Target, a DUF4276 family protein from Thermotogota: MLLIIFVEGNDDERFFERIVVPVLKKKFDSVKLVKYAQMKKERLESYIRSITSAGWDYIYVTDMDDSPCVTARKQQIQNYLPNIDPKRVVVVIREIESWYLAGLNKDKSRDLKIKERKLKNTENITKEQFNRLIPEKYSRINFMIELLENFSIETAKQKNRSFKYFVEKFCS

Starting nanobody, numbered sequentially along its chain: EVQLVESGGGLVQAGGSLRLSCAASGSVHPAYIMGWYRQAPGKQRVVVASILSDDIIFYSNSVKGRFTISRDNAKNTVYLQMNSLKPEDTAVYYCWLGSVDYRRYWGQGTQVTVSS

Structure prediction before any mutation:
């Protein structure tokens, strides 16, 4: 059937379009990404209610930010969107940049001059730390695109628990 | 508090075309989903097509390439253009609306009969 994936912004949209949508199209007839950063709360709430009424599927993707745990972040989202199903909320640990890095294989890591031990687990990588990994010849966007080239889903599952959870729950 | 009025059904020969319309009235919120189900004799009601926006459209495999759903938001009306009709398309077609109140609203249905 139809799946709608709500993502916050451009970096999330790029990741999901390149890595996630092709996998999910094996299960769903159609997968559509909807960015919510510029969407008023009332419109987002209305979309979720209408999608639920239609019996369509959705996934709501959010960063963990400064929340102490996934459960706490899901509660914050439910307070913001009271009619959301918490089983359809996906929390990224800690920001989407950590998912970009999680799929980096050894060959690409060496080409980009990133020490493998810094990428053993991506869950603690902040946006500032991500930006410091960008090689001088790359813009941030070009670096993110490069990280998606030859991205390894199996590697990413080993390096980031939130990505592993997502793949096992929604992509299997 | 939402009422759906269907029109455009009828009898048509195989290979022909029909256009169904469904107008929604009452407390219709702009972020609604509309669509069409059909029920052939002795079978379950199944989805034909659904639309949330011009970019978020679903078709069942049996109608892809032959049927086109569209919506006029100013009139709260959904259309189903049915081309290259087959006897297998014979059914009662139900307009349907999913709204922010978590209710599904159904039309009364319109008969489409495709003769060989």
């Amino acid at each position: 059937m139809l799946l709608i994936i709500f993502v916050e912004g451009n970096d999330d949209e790029r990741f999901f379009e390149r890595i996630v949508v092709p996998v999910l199209k094996k299960k769903f007839d159609s997968v559509k990404l909807v960015k919510y950063a510029q969407m008023k709360k009332e419109r987002l709430e209305s979309y979720i209610r209408s999608i639920t009424s239609a019996g369509w599927d959705y996934i709501y993707v959010t960063d963990m930010d400064d929340s102490p745990c996934v459960t706490a972040r899901k509660q914050q989202i439910q307070n913001y969107l009271p009619n959301i199903d918490p089983k359809r909320v996906v929390v990224v640990i800690r920001e989407i940049e950590s998912w970009y890095l999680a799929g980096l294989n050894k060959d690409k890591s060496r080409d980009l001059k990133i020490k493998e031990r810094k990428l053993k687990n991506t869950e603690n990588i902040t946006k500032e730390q991500f930006n410091r990994l960008i090689p001088e010849k790359y813009s941030r966007i070009n670096f993110m695109i490069e990280l998606l080239e030859n991205f390894s889903i199996e590697t990413a599952k080993q390096k980031n628990r939130s990505f592993k959870y997502f793949v096992e729950k929604f992509c299997s | 508090e939402v009422q759906l009025v269907e029109s455009g059904g009828g009898l048509v020969q195989a290979g022909g075309s029909l256009r169904l319309s469904c107008a929604a009235s009452g407390s219709v919120h702009p972020a609604y989903i509309m669509g069409w189900y059909r029920q052939a004799p002795g079978k379950q009601r199944v989805v034909v097509a659904s639309i949330l926006s011009d970019d978020i459209i679903f078709y069942s495999n049996s109608v892809k390439g032959r049927f086109t759903i569209s919506r006029d938001n100013a009139k709260n009306t959904v259309y189903l253009q049915m081309n290259s009709l087959k006897p297998e398309d014979t059914a009662v077609y139900y307009c349907w609306l999913g709204s922010v109140d978590y209710r599904r609203y159904w039309g009364q249905g319109t008969q489409v009969t495709v003769s060989s």

Every structure and outcome here is computed, and none rests on a binding measurement.

## Step 1

Q: What does Leu52→Ile/Asp55→His/Tyr102→Ser/Arg104→Ser, spanning CDR2 and CDR3, do to the starting nanobody?

A: Predicted binding is weaker, so the start remains the baseline. Binder Leu52 rests on target Tyr47, while Asp55 has no steady contact. Binder Tyr102 lies against target Arg49 and Thr52 and hydrogen-bonds to Asn83, and binder Arg104 bonds to the backbone of target Ser53. The variant cannot be placed reliably, and no single edit can be blamed.

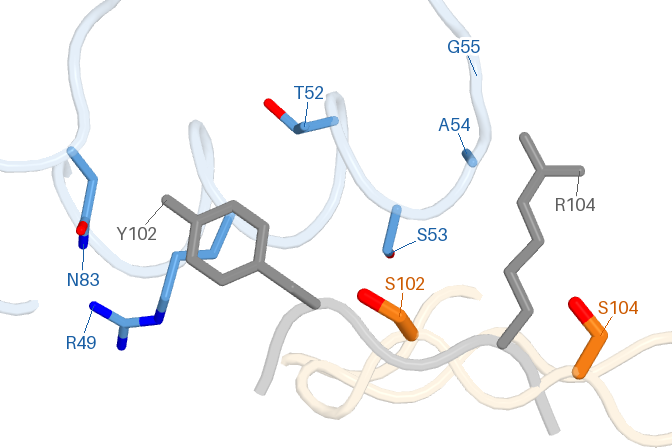
Tyr102→Ser/Arg104→Ser near target Arg49, Thr52, Ser53 and Asn83, with old side chains gray, new ones orange and target residues blue. The close-ups each come from a single predicted structure, whose polar contacts are dashed; some don't hold up in repeat predictions, and the text doesn't count them.

## Step 2

Q: How does Arg104→Ile in CDR3 fare alone?

A: It underperforms in silico and is dropped. Isoleucine's side chain cannot replace arginine's hydrogen bond to the backbone of target Ser53. That may explain the loss, though no dependable pose is available to check.

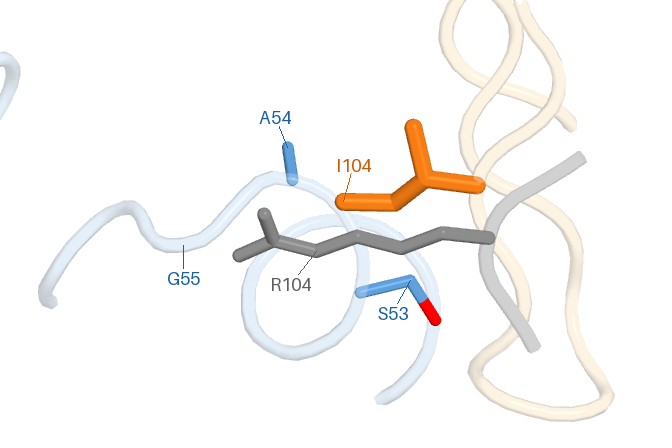
Arg104→Ile beside target Ser53, Ala54 and Gly55.

## Step 3

Q: What follows when Tyr102→Phe removes a hydroxyl from CDR3?

A: Predicted binding is about the same, and the baseline keeps tyrosine. Phenylalanine still lies against target Arg49 and Thr52, touches Asn83 without the hydrogen bond, and bonds through its backbone to target Ser53. The hydroxyl appears dispensable.

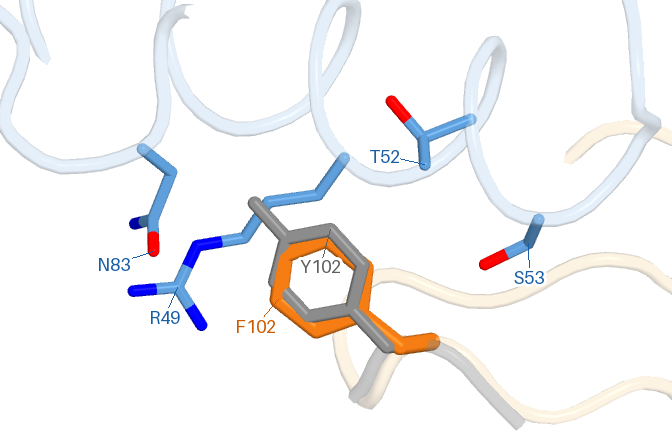
Tyr102→Phe among target Arg49, Thr52, Ser53 and Asn83.

## Step 4

Q: What about a different ring, with Tyr102→His?

A: This is a predicted loss, so tyrosine stays. The variant finds no convincing position on the target. Smaller and more polar than tyrosine or phenylalanine, histidine probably makes a poorer partner for the nonpolar parts of target Arg49 and Thr52.

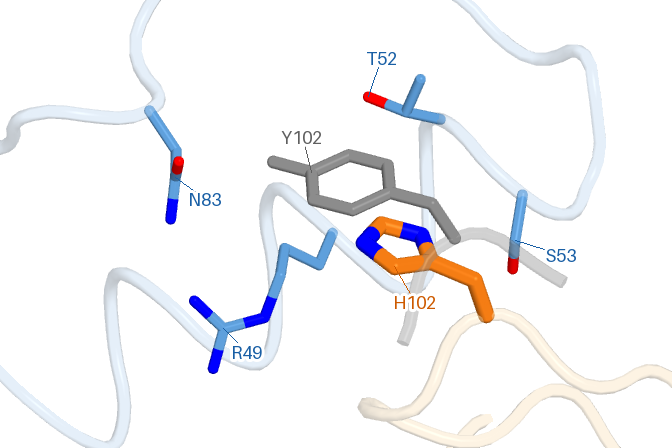
Tyr102→His with target Arg49, Thr52, Ser53 and Asn83.

## Step 5

Q: Met34→Phe/Ser53→Asn/Asp101→Ser/Tyr102→Leu alters all three CDRs. What is the result?

A: It outperforms the baseline in silico, and all four edits carry forward. Binder Leu102 keeps the packing against target Arg49 and Thr52 without the bond to Asn83, and binder Asn53 newly grazes target Tyr47. Binder positions 34 and 101 have no steady contact before or after, while Val100 loses touch with target Arg49. These contacts do not clearly explain the gain, which belongs to the set.

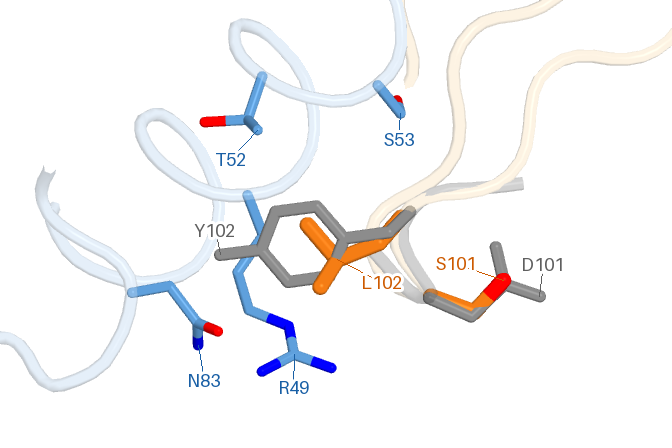
Asp101→Ser/Tyr102→Leu near target Arg49, Thr52, Ser53 and Asn83.

## Step 6

Q: What does adding a hydroxyl to CDR2 through Phe58→Tyr do?

A: Predicted binding is far weaker, and the edit is discarded. Tyrosine keeps the contacts with target Met1 and Leu2 and adds packing and a hydrogen bond to target Asp29, while binder Arg104 stops packing against target Ala54. Perhaps stripping water from the hydroxyl and carboxylate costs more than their bond returns.

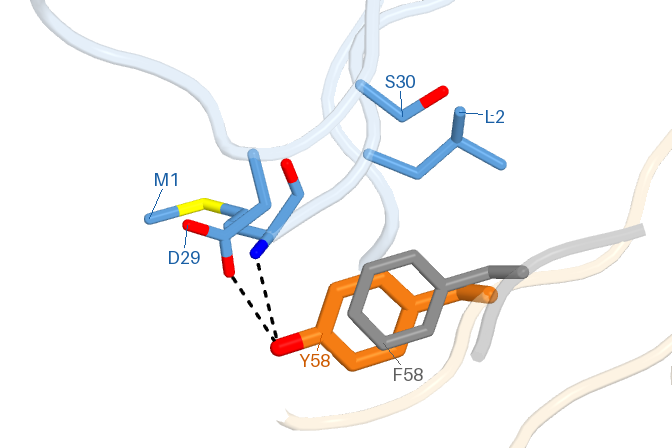
Phe58→Tyr beside target Met1, Leu2, Asp29 and Ser30.

## Step 7

Q: How does the design respond to Gly98→Ala in CDR3?

A: The predicted effect is positive, making this the baseline. Glycine only brushes the target helix at Ser50, Ser53 and Ala54, whereas alanine sits against the latter two. Binder His29 gains a hydrogen bond to target Ser46, as does the Leu102 backbone to target Ser53. Binder Arg104 trades its bond and packing at target Ala54 for contact with Ser53. The methyl plausibly fills a small gap and steadies the loop.

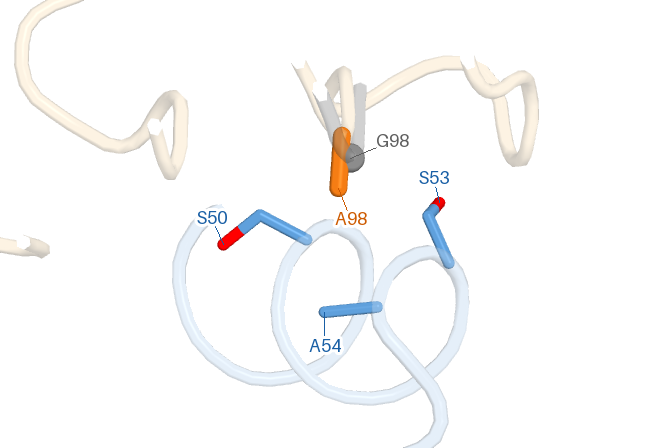
Gly98→Ala facing target Ser50, Ser53 and Ala54.

## Step 8

Q: What happens when Leu102→Phe puts a ring at this CDR3 position?

A: Predicted binding is essentially unchanged, so leucine stays. Both residues cover target Arg49 and Thr52 and make the backbone bond to target Ser53. Phenylalanine also reaches target Asn83 without evident benefit, suggesting that either sizeable hydrophobic side chain suffices.

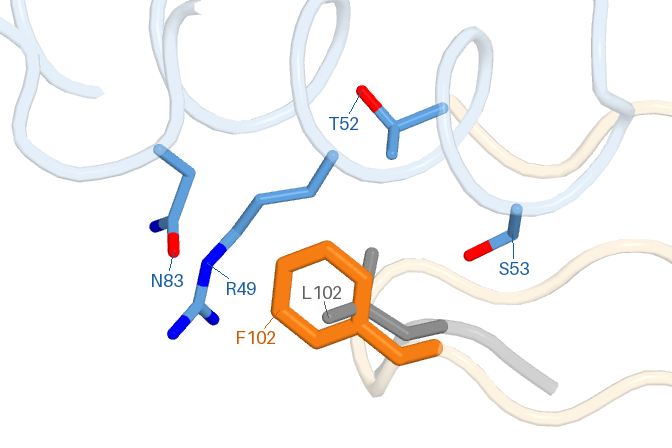
Leu102→Phe among target Arg49, Thr52, Ser53 and Asn83.

## Step 9

Q: Ile33→Val shortens a CDR1 side chain by one carbon. With what effect?

A: The predicted loss is large, and isoleucine is retained. It nestles among target Ser50, Ile51, Ala54 and Trp56, and valine keeps all of these except Ile51. Binder His29 also loses its bond to target Ser46, though binder Ile56 gains contact with target Ile4. This mostly hydrophobic patch seems to need isoleucine's full reach.

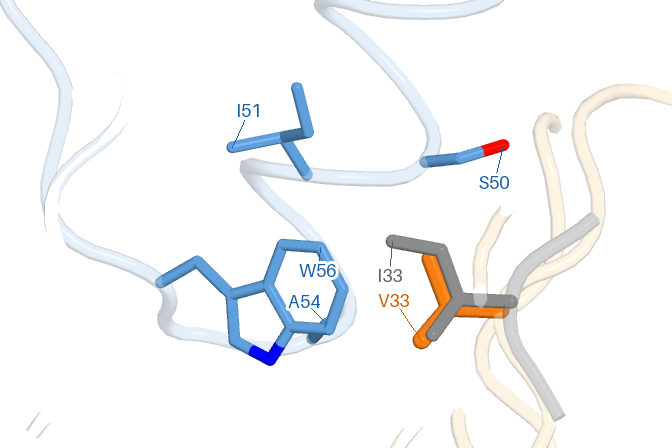
Ile33→Val against target Ser50, Ile51, Ala54 and Trp56.

## Step 10

Q: How does Ala98→Gln, a longer, polar side chain in CDR3, compare?

A: It is predicted to impair binding severely, so alanine stays. No trustworthy pose emerges. Since alanine already meets target Ser53 and Ala54, glutamine probably lacks room against the helix.

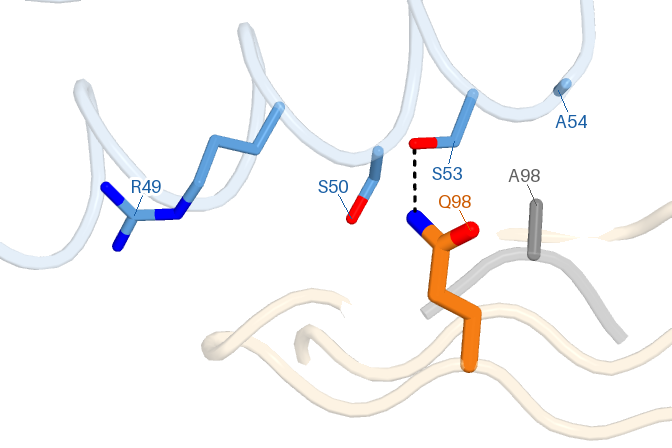
Ala98→Gln near target Arg49, Ser50, Ser53 and Ala54.

## Step 11

Q: What comes of Tyr32→Lys/Ser50→Met/Leu52→Ala/Ala98→Tyr, across the three CDRs?

A: It underperforms heavily in silico and is set aside, with no reliable pose. In the baseline, binder Tyr32 skims target Ser50, binder Ser50 and Leu52 meet target Trp56, and Leu52 also covers target Tyr47. Trimming that leucine could remove packing, and tyrosine at 98 could crowd target Ser53 and Ala54, but neither effect is isolated.

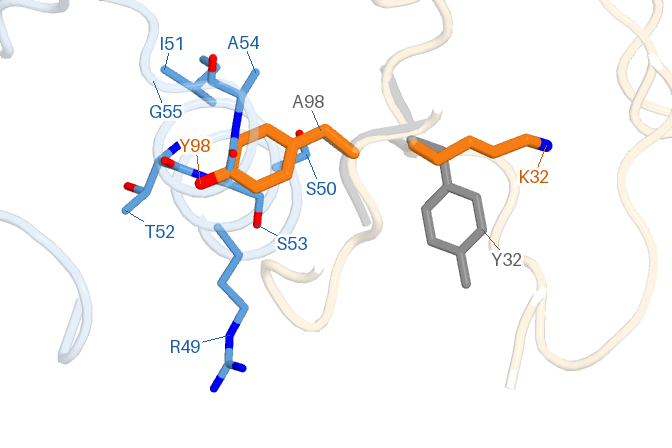
Tyr32→Lys/Ala98→Tyr, laid onto the earlier design's pose, near target Ser50, Ser53 and Ala54.

## Step 12

Q: What is the effect of Ala31→Ser in CDR1?

A: The predicted effect is negative, and alanine remains. Serine preserves the packing against target Ser46 and Tyr47 and the backbone bond to target Ser50. Binder Asn53 gains a hydrogen bond to target Tyr47, but binder His29 loses its bond to target Ser46, and Ile33 its contact with target Ala54. A hydroxyl may suit this packed spot less than a plain methyl.

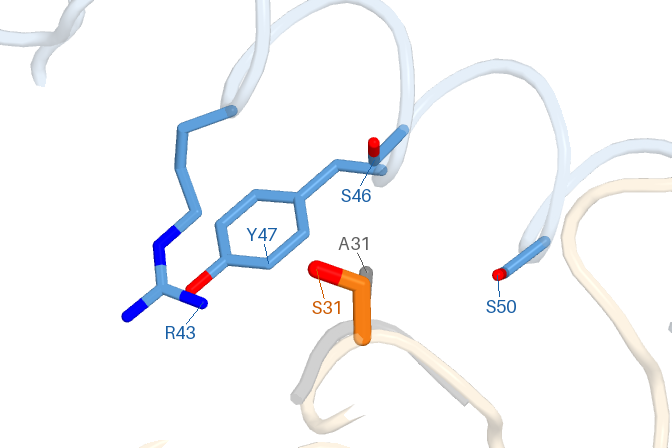
Ala31→Ser beside target Arg43, Ser46, Tyr47 and Ser50.

## Step 13

Q: How does Ile33→Thr, another branched residue in CDR1, perform?

A: Predicted binding is much weaker, and the baseline stands. The model cannot settle the variant on the target. Threonine is as short as valine and also polar, so it likely matches target Ile51, Ala54 and Trp56 poorly.

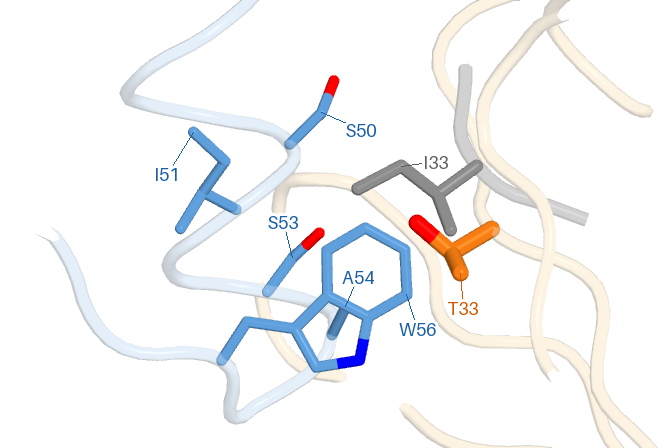
Ile33→Thr with target Ser50, Ile51, Ala54 and Trp56.

## Step 14

Q: Ser99→Gly removes a CDR3 side chain. What follows?

A: A predicted loss follows, so serine is kept. The backbone bond to target Ser53 survives, and binder Arg104 gains contact with target Ala54. However, binder Leu102 comes off target Arg49 and Thr52, and binder His29 loses its bond to target Ser46. Glycine's flexibility may loosen the loop that positions Leu102.

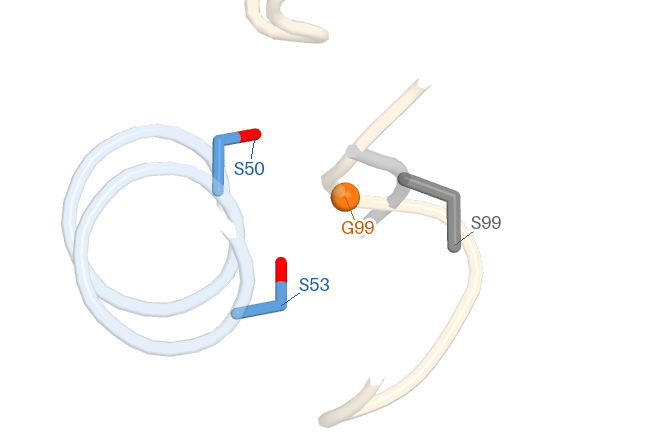
Ser99→Gly next to target Ser50 and Ser53.

## Step 15

Q: How does His29→Gln/Ser50→Thr/Ala98→Glu/Ser99→Met, touching every CDR, turn out?

A: The predicted effect is strongly negative, and no edit is kept. The original binder residues all have target partners: His29 bonds to Ser46, Ser50 meets Trp56, Ala98 meets Ser53 and Ala54, and the Ser99 backbone bonds to Ser53. The variant's placement is uncertain. Crowding by glutamate would fit step 10, although the other edits may contribute.

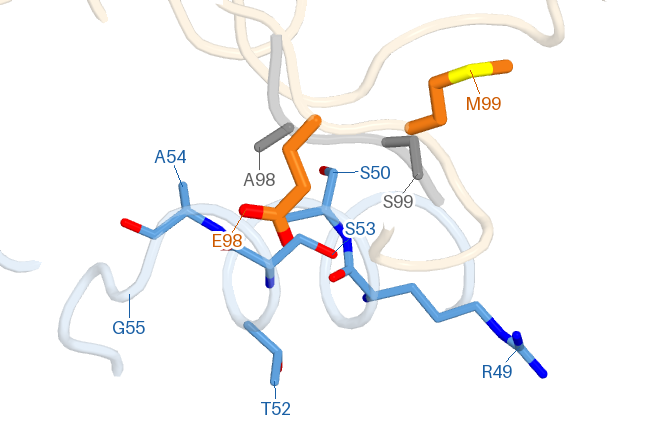
Ala98→Glu/Ser99→Met, overlaid on the earlier design's pose, near target Ser50, Ser53 and Ala54.

## Step 16

Q: What does Tyr32→Asp do by swapping a CDR1 ring for a charge?

A: It is predicted to improve binding and joins the baseline. Either residue only grazes target Ser50. Binder Asn53 gains a hydrogen bond to target Tyr47, while binder His29, Ile33 and Ile56 lose their links to target Ser46, Ala54 and Trp56, respectively. Similar shifts accompany the loss in step 12, so the contacts leave this gain unexplained.

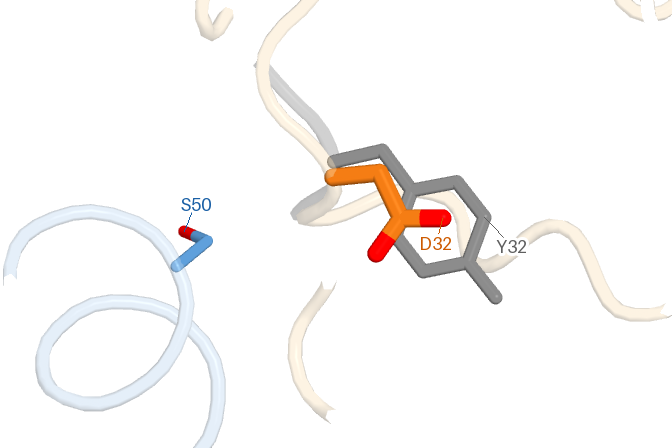
Tyr32→Asp beside target Ser50.

## Step 17

Q: How does Ile56→Ser in CDR2 compare with the baseline?

A: It brings a large predicted loss and is dropped. Isoleucine presses against Val34 on a target strand, whereas serine merely brushes target Lys32. The missing hydrophobic contact is the likely cause.

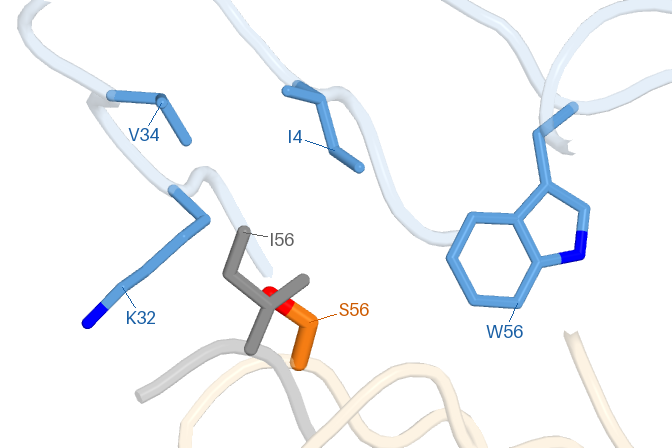
Ile56→Ser among target Ile4, Lys32, Val34 and Trp56.

## What the predictions favor

The best design carries Tyr32→Asp/Met34→Phe/Ser53→Asn/Gly98→Ala/Asp101→Ser/Tyr102→Leu. It far outperforms the start in silico, with a confidently modelled interface.

Final sequence: EVQLVESGGGLVQAGGSLRLSCAASGSVHPADIFGWYRQAPGKQRVVVASILNDDIIFYSNSVKGRFTISRDNAKNTVYLQMNSLKPEDTAVYYCWLASVSLRRYWGQGTQVTVSS

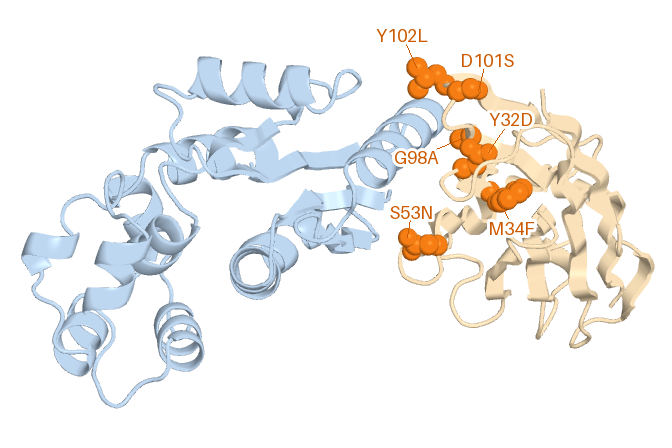
The final complex, with the target pale blue, the binder pale orange and side chains that differ from the start as orange spheres.

The predictions favor a close, largely hydrophobic fit along the target helix from Ser46 to Ala54 and over neighboring Trp56. On the binder, that means full-length Ile33, small alanines at 31 and 98, and a sizeable hydrophobic residue at 102, such as leucine or phenylalanine. Beside the helix, they favor nonpolar Ile56 against target Val34 and Phe58 against target Met1 and Leu2. Binder Ser99 and Arg104 are worth keeping, and aspartate is preferred to tyrosine at 32 for unclear reasons. Binder Ser50, Leu52, Asn53, Trp96 and Val100 also make contact, but none is tested alone.

The predictions disfavor shortening either isoleucine, adding hydroxyls at 31 or 58, and placing a bulky residue at 98, glycine at 99, histidine at 102 or isoleucine at 104.